Antibody substitutions against the toxin RelE

Our target is the addiction module toxin RelE from Pseudomonadota: MRVSFNPEALAEAEEATRWYRDNGGSSPSRAFTQELRRVVLLASEQPGIGNAGLHGTVRLYFKRFPYTLVFRIQGESVRVIAIAHQSRRPGYWVERR

We start from this antibody Fv, numbered sequentially along its heavy (H:) and light (L:) chains: VH: QVQLQQSGPRLVRPSQTLSLTCAISGDSITSSSRYSNWIRQSPSRGLEWLGYTSYGSTIKNDYAVSVKSRITVNPDTSRNQFTLQLNSVTPEDTALYYCARSTTRDLFKYWGQGTLVTVSS VL: QSALTQPASVSGSPGQSITISCTGTSSDVLQYGEVSWYQQHPDKAPKVLLYYVEFSRSGVSSRFSGSKSGNTASLTISGLQAEDQADYHCSSLSSNDQAVFGGGTKLTVL

Modelled complex:
Amino acid sequence: MRVSFNPEALAEAEEATRWYRDNGGSSPSRAFTQELRRVVLLASEQPGIGNAGLHGTVRLYFKRFPYTLVFRIQGESVRVIAIAHQSRRPGYWVERR
Amino acid sequence: QVQLQQSGPRLVRPSQTLSLTCAISGDSITSSSRYSNWIRQSPSRGLEWLGYTSYGSTIKNDYAVSVKSRITVNPDTSRNQFTLQLNSVTPEDTALYYCARSTTRDLFKYWGQGTLVTVSS
Amino acid sequence: QSALTQPASVSGSPGQSITISCTGTSSDVLQYGEVSWYQQHPDKAPKVLLYYVEFSRSGVSSRFSGSKSGNTASLTISGLQAEDQADYHCSSLSSNDQAVFGGGTKLTVL
């Protein structure tokens, strides 16, 4: 399936990547982006995997990072709704399409 | 819609300083999720990233090794702009110069129109 | 010398598929899988097509797809159309987290 990001979700991924680079250096930043790619590809290859979430979304957890991938199936594509840090309010992304 | 508008001279003499400006509309240079970059393109070298400035808790800069001794990239928050200064230019600095905004260090989503700068006497 | 090597040119006929390669020369740049692809028409700025190897920017045709195997990333254009005639650039990060571009590939649609 094709993957696309809600613009705010893409910004969240990029902010996390930059945060890890600024605070942990290149190694943890690259580990975060590798995990992001792994989780998003898993969602695109096995869209039925993961935990059901609010408002027709599915959740997949990042390994070793406090983030959750929130996505929907839209036709033949996966739409990433949020790269949600686990400290954020549940469902803060509910208005995203 | 984010737009980048470039300005600056198109002819610079050897040994002088090349100065270019990139004005941002539809976004703020102070956005912490953005890198303000300069990239140039020539037939012999293709696309070449030169450097960035990033506004955050502190202003951060990084510059390509090939130009690091001669380059400065600065934000101008009062005019919502950023600048390139490249000192001691030679004819090898002749290129099409682009400003670009990115959300990561390698994803350049927004580009200026380009400025062809010729370095010759 | 670019850290990323692309063929100087490729060509194809309308309706065909073509593939453009991007290979790391001597660094671990592509070992992390963060490759972006740009399309550039004459007298225009580059436009990002794909990022994170295979994820498409919103509004990009599904005819553009990306993949990576070992130290080589590939951009594939299926159903080639006249408007696909352009220059194509790959990019990634060096080990020092600085952006690097391939030398570019000119695509000619015959």
């Amino acid at each position: 399936m094709r993957v696309s990001f809600n613009p705010e979700a893409l910004a969240e991924a990029e902010e996390a990547t930059r945060w890890y680079r600024d605070n942990g250096g290149s190694s943890p930043s690259r580990a975060f982006t590798q995990e992001l790619r792994r989780v998003v590809l898993l969602a695109s290859e096995q869209p039925g995997i993961g935990n059901a979430g609010l408002h027709g979304t599915v959740r997949l957890y990042f390994k070793r990072f406090p983030y959750t991938l929130v996505f929907r199936i839209q036709g033949e594509s996966v739409r990433v709704i949020a790269i949600a840090h686990q400290s954020r309010r549940p469902g803060y992304w509910v208005e995203r399409r | 819609q984010v737009q980048l508008q470039q300005s600056g001279p198109r002819l610079v003499r050897p040994s002088q300083t090349l100065s270019l400006t990139c004005a941002i509309s539809g976004d703020s240079i102070t956005s912490s999720s953005r890198y303000s970059n300069w990239i140039r393109q020539s037939p012999s070298r293709g696309l070449e990233w030169l450097g960035y400035t990033s506004y955050g808790s502190t202003i951060k800069n990084d510059y390509a090794v090939s130009v690091k001794s001669r380059i400065t990239v600065n934000p101008d928050t009062s005019r919502n702009q950023f600048t390139l200064q490249l000192n001691s230019v030679t004819p090898e600095d002749t290129a099409l110069y682009y400003c670009a905004r990115s959300t990561t260090r390698d994803l350049f989503k927004y580009w200026g129109q380009g400025t062809l700068v010729t370095v010759s006497s | 010398q670019s850290a990323l090597t692309q063929p100087a040119s490729v060509s194809g006929s309308p309706g065909q598929s073509i593939t453009i390669s991007c290979t790391g020369t001597s660094s671990d740049v592509l070992q992390y899988g963060e490759v972006s692809w740009y399309q550039q028409h004459p007298d225009k700025a580059p436009k990002v097509l794909l990022y994170y190897v295979e994820f498409s920017r919103s509004g990009v045709s599904s005819r553009f797809s990306g993949s990576k195997s070992g130290n080589t990333a590939s951009l594939t254009i299926s159903g080639l159309q006249a408007e696909d005639q352009a220059d194509y650039h790959c990019s990634s990060l060096s080990s020092n987290d600085q952006a690097v571009f391939g030398g570019g590939t000119k695509l000619t649609v015959l």

Every structure and outcome here is a computed prediction, untested by experiment.

1. The H:D106S variant's affinity for the target is estimated to be higher than that of the starting design. Neither side chain at this CDR-H3 position keeps steady contact with the target, so the effect is probably indirect. Elsewhere, H:Lys109 gains a salt bridge with Glu14 (target residues carry no prefix), L:Tyr52 a hydrogen bond to Thr17, and L:Phe55 a contact with Leu36. We keep the serine.

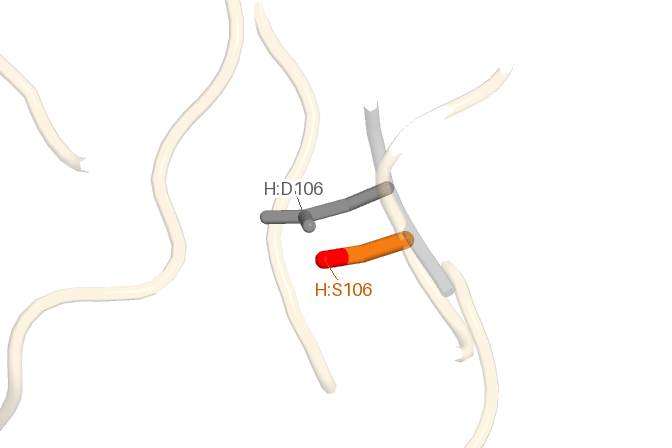
H:D106S, with the old side chain gray and the new one orange; target residues, blue in the close-ups, are too distant to appear here. Each close-up shows one of several predicted models, with close polar atoms joined by dashes; a bond that most other predictions lack is treated as absent in the text.

2. H:Y35W, in CDR-H1, is predicted to weaken binding greatly. The tyrosine lies against Arg18 and hydrogen-bonds to it, while the tryptophan variant cannot be placed reliably on the target. The larger ring, the missing hydroxyl or both may be responsible. The tyrosine stays.

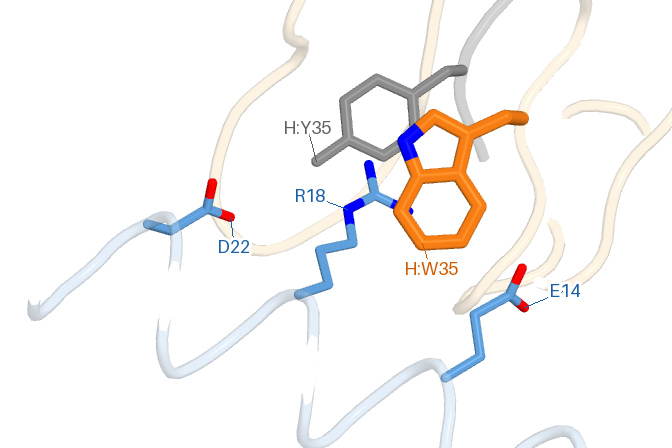
H:Y35W beside target residues Glu14, Arg18 and Asp22.

3. When L:E34N is introduced in CDR-L1, the modelled complex is weaker. The glutamate forms a salt bridge with Arg21 and touches Thr33, whereas the neutral asparagine finds no lasting partner. The antibody shifts, gaining CDR-H3 contacts with Pro7 and Leu10 but losing CDR-H1 contacts with Arg18. The salt bridge may help fix its orientation, and we retain the glutamate.

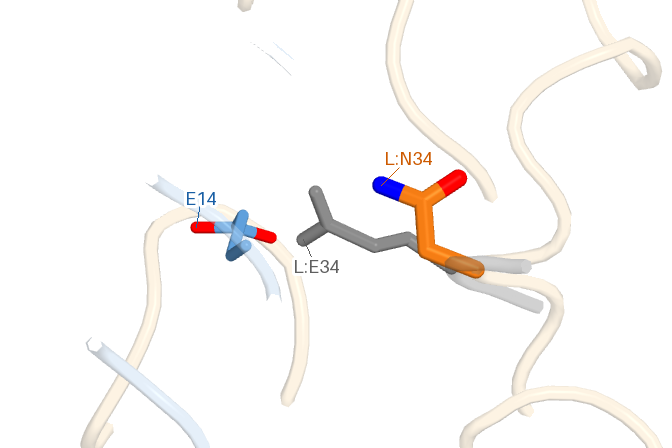
L:E34N near target Glu14, with the old binder overlaid on the new pose.

4. If L:G33Y is applied next door, we expect binding to drop sharply. The glycine backbone hydrogen-bonds to Thr33, and with tyrosine no dependable arrangement emerges. So close to the target helix, there is plausibly too little room for an aromatic ring. The running best is unchanged.

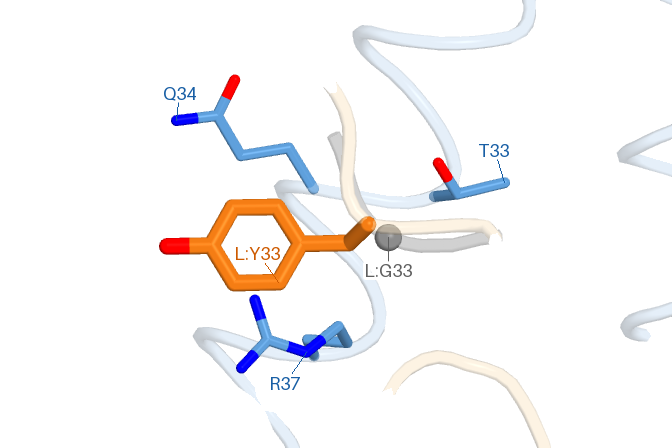
L:G33Y overlaid on the earlier pose, with target Thr33, Gln34 and Arg37.

5. Carrying H:S32W/L:Y32D/L:Y52E, the binder is predicted to bind far worse than the running best. Beforehand, H:Ser32 makes a backbone hydrogen bond to Arg18, and L:Tyr32 rests on Arg30 and Gln34. In CDR-L2, L:Tyr52 hydrogen-bonds to Thr17 and covers Thr33 and Leu36. Afterwards, the placement is too uncertain to read. A charge beside the hydrophobic Leu36 could be costly, but this variant cannot separate the three substitutions. We set it aside.

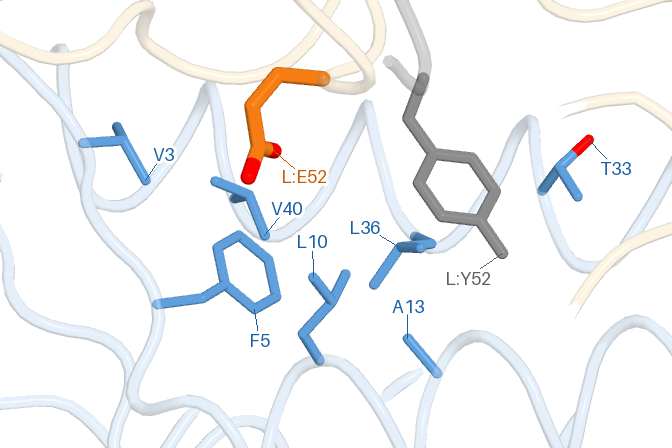
L:Y52E overlaid on the earlier pose, among target residues including Leu10, Ala13, Thr33 and Leu36.

6. Our calculations indicate that L:D28Y is roughly neutral toward complex formation. This CDR-L1 aspartate only grazes Arg30, and the tyrosine holds no steady contact. The antibody does move, giving up heavy-chain contacts with Arg18 and Glu14 for others with Glu8 and Leu10, and those changes may offset each other. We stay with aspartate.

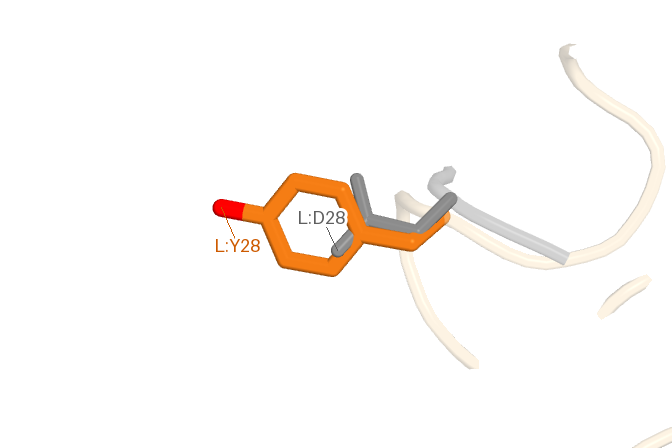
L:D28Y, with the old binder overlaid on the new pose and no target residue near enough to draw.

7. The H:R105F variant's affinity is estimated to be lower than that of the running best. This CDR-H3 arginine lies against Arg21, despite their like charges, and forms a salt bridge with Asp22. Phenylalanine instead settles against Leu10, Ala13, Glu14 and Thr33, and L:Tyr52 loses its hydrogen bond to Thr17. The new packing apparently fails to repay the lost interactions, so the arginine remains.

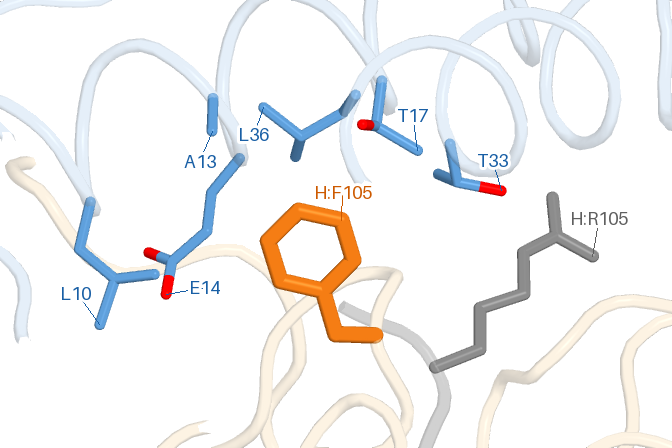
H:R105F, with the old binder overlaid on the new pose, near target residues including Leu10, Ala13, Glu14 and Thr33.

8. H:S33R, in CDR-H1, is predicted to improve binding greatly. Serine only brushes Glu15 and Arg18. Arginine packs against both, forming a salt bridge with Glu15 and a backbone hydrogen bond to Arg18, though it also nears that residue's positive charge. Elsewhere, H:Tyr35 gains a hydrogen bond to Asp22, as does the framework residue L:Tyr51 to Glu14. In this background, the benefit may come from both the longer reach and these wider adjustments. This becomes the running best.

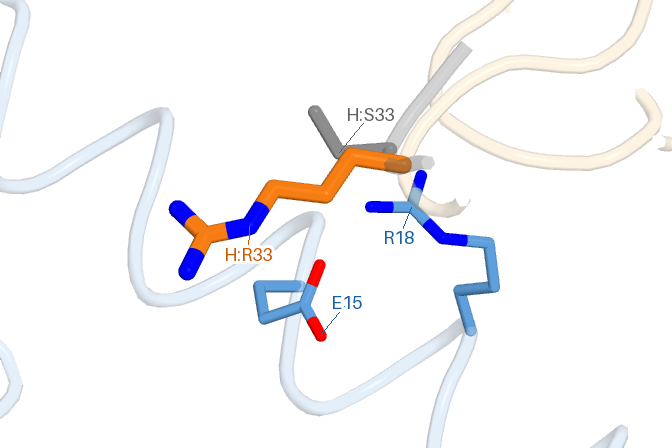
H:S33R with target Glu15 and Arg18.

9. When L:Q31R is introduced in CDR-L1, the computed complex is much weaker. Glutamine makes only glancing contact with Gln34, while arginine brings a positive charge close to Arg30. The antibody shifts, and CDR-H1 loses contacts with Arg18. Repulsion from this basic stretch of helix is a likely cause. We keep the glutamine.

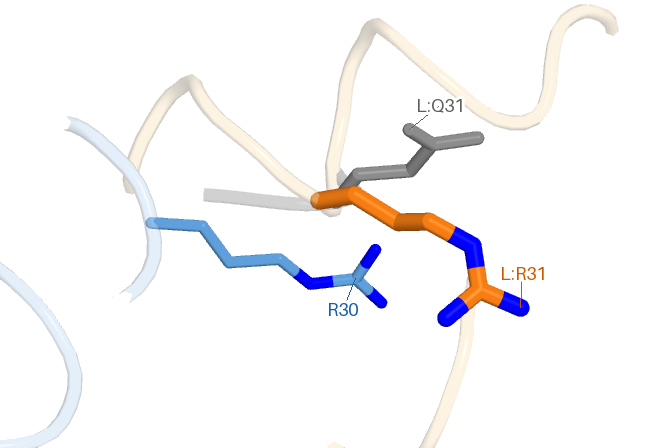
L:Q31R near target Arg30, with the old binder overlaid on the new pose.

10. If L:Y32D/L:G33D/L:E54M is applied, binding is expected to go up. L:Asp32 preserves the tyrosine's contact with Arg30 and adds a salt bridge with Arg21 and a hydrogen bond to Thr33. Where glycine now only skims Thr33 and Arg37, L:Asp33 sits against Thr33, Gln34 and Arg37, with a backbone hydrogen bond to Thr33 and a salt bridge to Arg37. In CDR-L2, L:Met54 trades the glutamate's salt bridge with Arg37 for hydrophobic contact with Val40 and Leu41. Each side chain seems suited to its surroundings, though none can be credited alone. All three go forward.

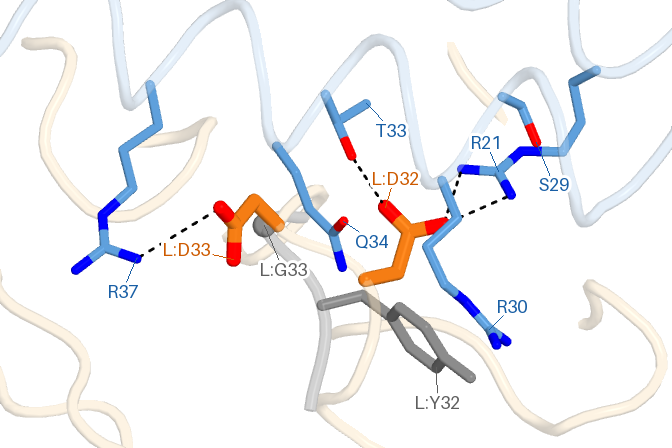
L:Y32D/L:G33D with target Arg21, Ser29, Arg30, Thr33, Gln34 and Arg37.

11. Carrying L:E34D, the binder is predicted to bind far worse than the running best. Glutamate pairs with Arg21. The shorter aspartate pairs with Arg18 and lies near the like-charged Glu14, in a shifted complex where H:Ser32 and H:Tyr35 lose contacts with Arg18. Together with the asparagine variant, this suggests that the position needs both charge and length. Glutamate stays.

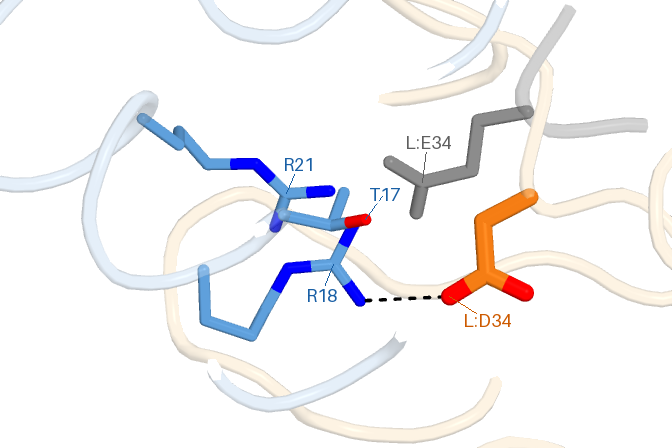
L:E34D with target Thr17, Arg18 and Arg21.

12. Our calculations indicate that H:K60R, in CDR-H2, makes little difference to complex formation. Lysine hardly reaches Asp22, while arginine forms a salt bridge with it and hydrogen-bonds to its backbone. However, H:Arg33 no longer packs against Glu15, nor L:Asp97 against Arg21, which may cancel the gain. We retain lysine.

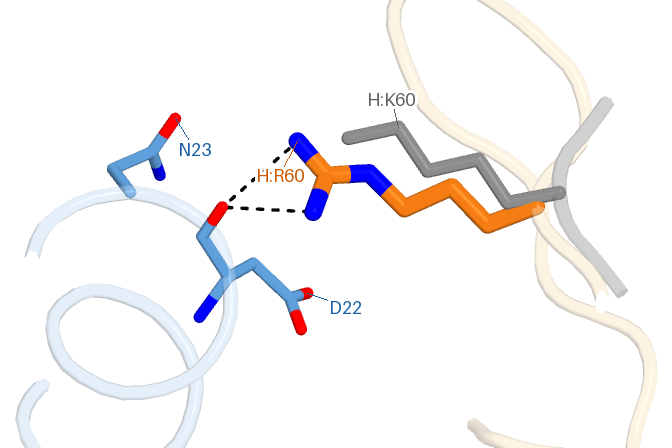
H:K60R beside target Asp22 and Asn23.

13. The L:Y52S variant's affinity is estimated to be far lower than that of the running best. By now the tyrosine nestles among Ala13, Glu14, Thr17, Thr33 and Leu36, hydrogen-bonding to Thr17 and to the backbone of Ala13 and Glu14. With serine, the antibody has no well-defined placement. Serine has a hydroxyl too, but presumably cannot fill this space or reach those partners. We keep the tyrosine.

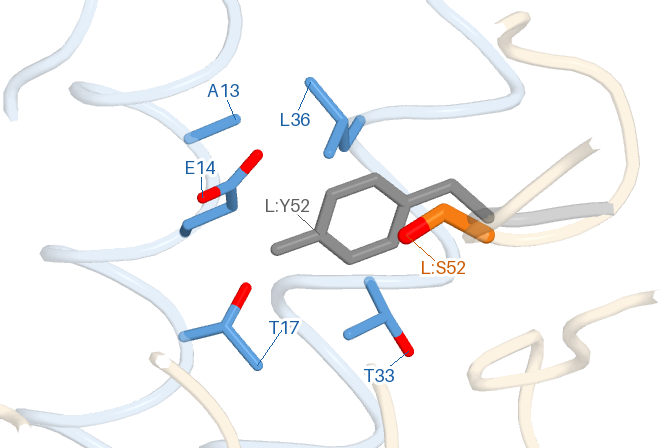
L:Y52S overlaid on the earlier pose, with target Ala13, Glu14, Thr17, Thr33 and Leu36.

14. H:R33S, which restores the original residue, has essentially no effect on predicted binding. The salt bridge with Glu15 goes, but serine makes a backbone hydrogen bond to Arg18, and H:Arg105 gains a hydrogen bond to the Arg21 backbone. Given arginine's large earlier benefit, the intervening light-chain substitutions may have made it dispensable. The running best still carries it.

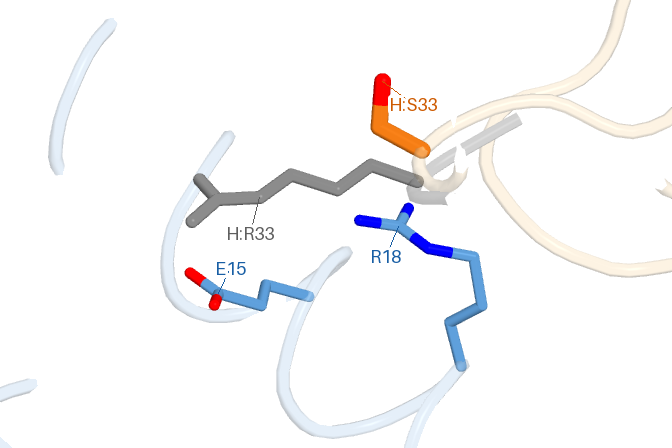
H:R33S with target Glu15 and Arg18.

15. When H:L107H is introduced in CDR-H3, the modelled complex is about as tight as before. Both side chains lie against Glu14. Histidine adds a hydrogen bond to it, but L:Tyr51 loses its own bond and packing there, so one partner seems simply to replace another. Leucine remains.

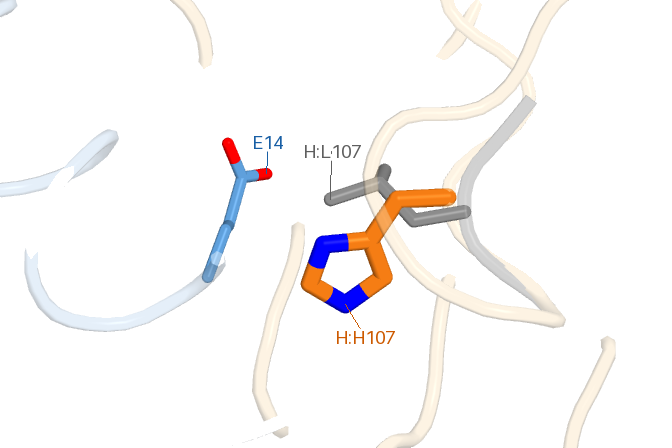
H:L107H beside target Glu14.

The best design overall is variant 10, which carries H:S33R/H:D106S/L:Y32D/L:G33D/L:E54M. It is predicted to bind far better than the start, and its interface is modelled with confidence.

Its sequence is: VH: QVQLQQSGPRLVRPSQTLSLTCAISGDSITSSRRYSNWIRQSPSRGLEWLGYTSYGSTIKNDYAVSVKSRITVNPDTSRNQFTLQLNSVTPEDTALYYCARSTTRSLFKYWGQGTLVTVSS VL: QSALTQPASVSGSPGQSITISCTGTSSDVLQDDEVSWYQQHPDKAPKVLLYYVMFSRSGVSSRFSGSKSGNTASLTISGLQAEDQADYHCSSLSSNDQAVFGGGTKLTVL

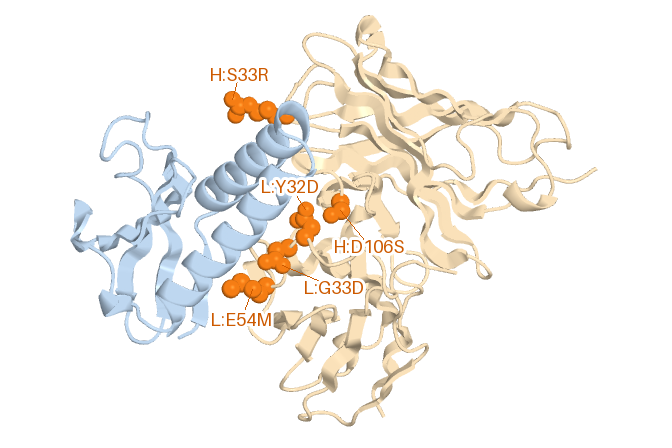
The final complex, with the target pale blue, the binder pale orange and the side chains that differ from the start as orange spheres.

So what does RelE want from a binder? Facing its basic residues Arg21, Arg30 and Arg37, the predictions favor an acidic CDR-L1, with L:Asp32, L:Asp33 and the full reach of L:Glu34. In CDR-L2 they favor the ring and hydroxyl of L:Tyr52, while L:Met54 and L:Phe55 cover the hydrophobic surface around Val40. The two aspartates and the methionine are supported only as a set.

On the heavy chain, the predictions favor H:Tyr35 against Arg18, H:Arg105 paired with Asp22, and serine over aspartate at H:106. H:Arg33 reaches Glu15, though its value depends on the rest of the design. They argue against a bulky ring at L:33, a positive charge at L:31, a shorter side chain at L:34 or L:52, tryptophan at H:35 and phenylalanine at H:105. Extra polar bonds from H:60 or H:107 bring no clear predicted gain, so judge each new contact alongside what is lost elsewhere.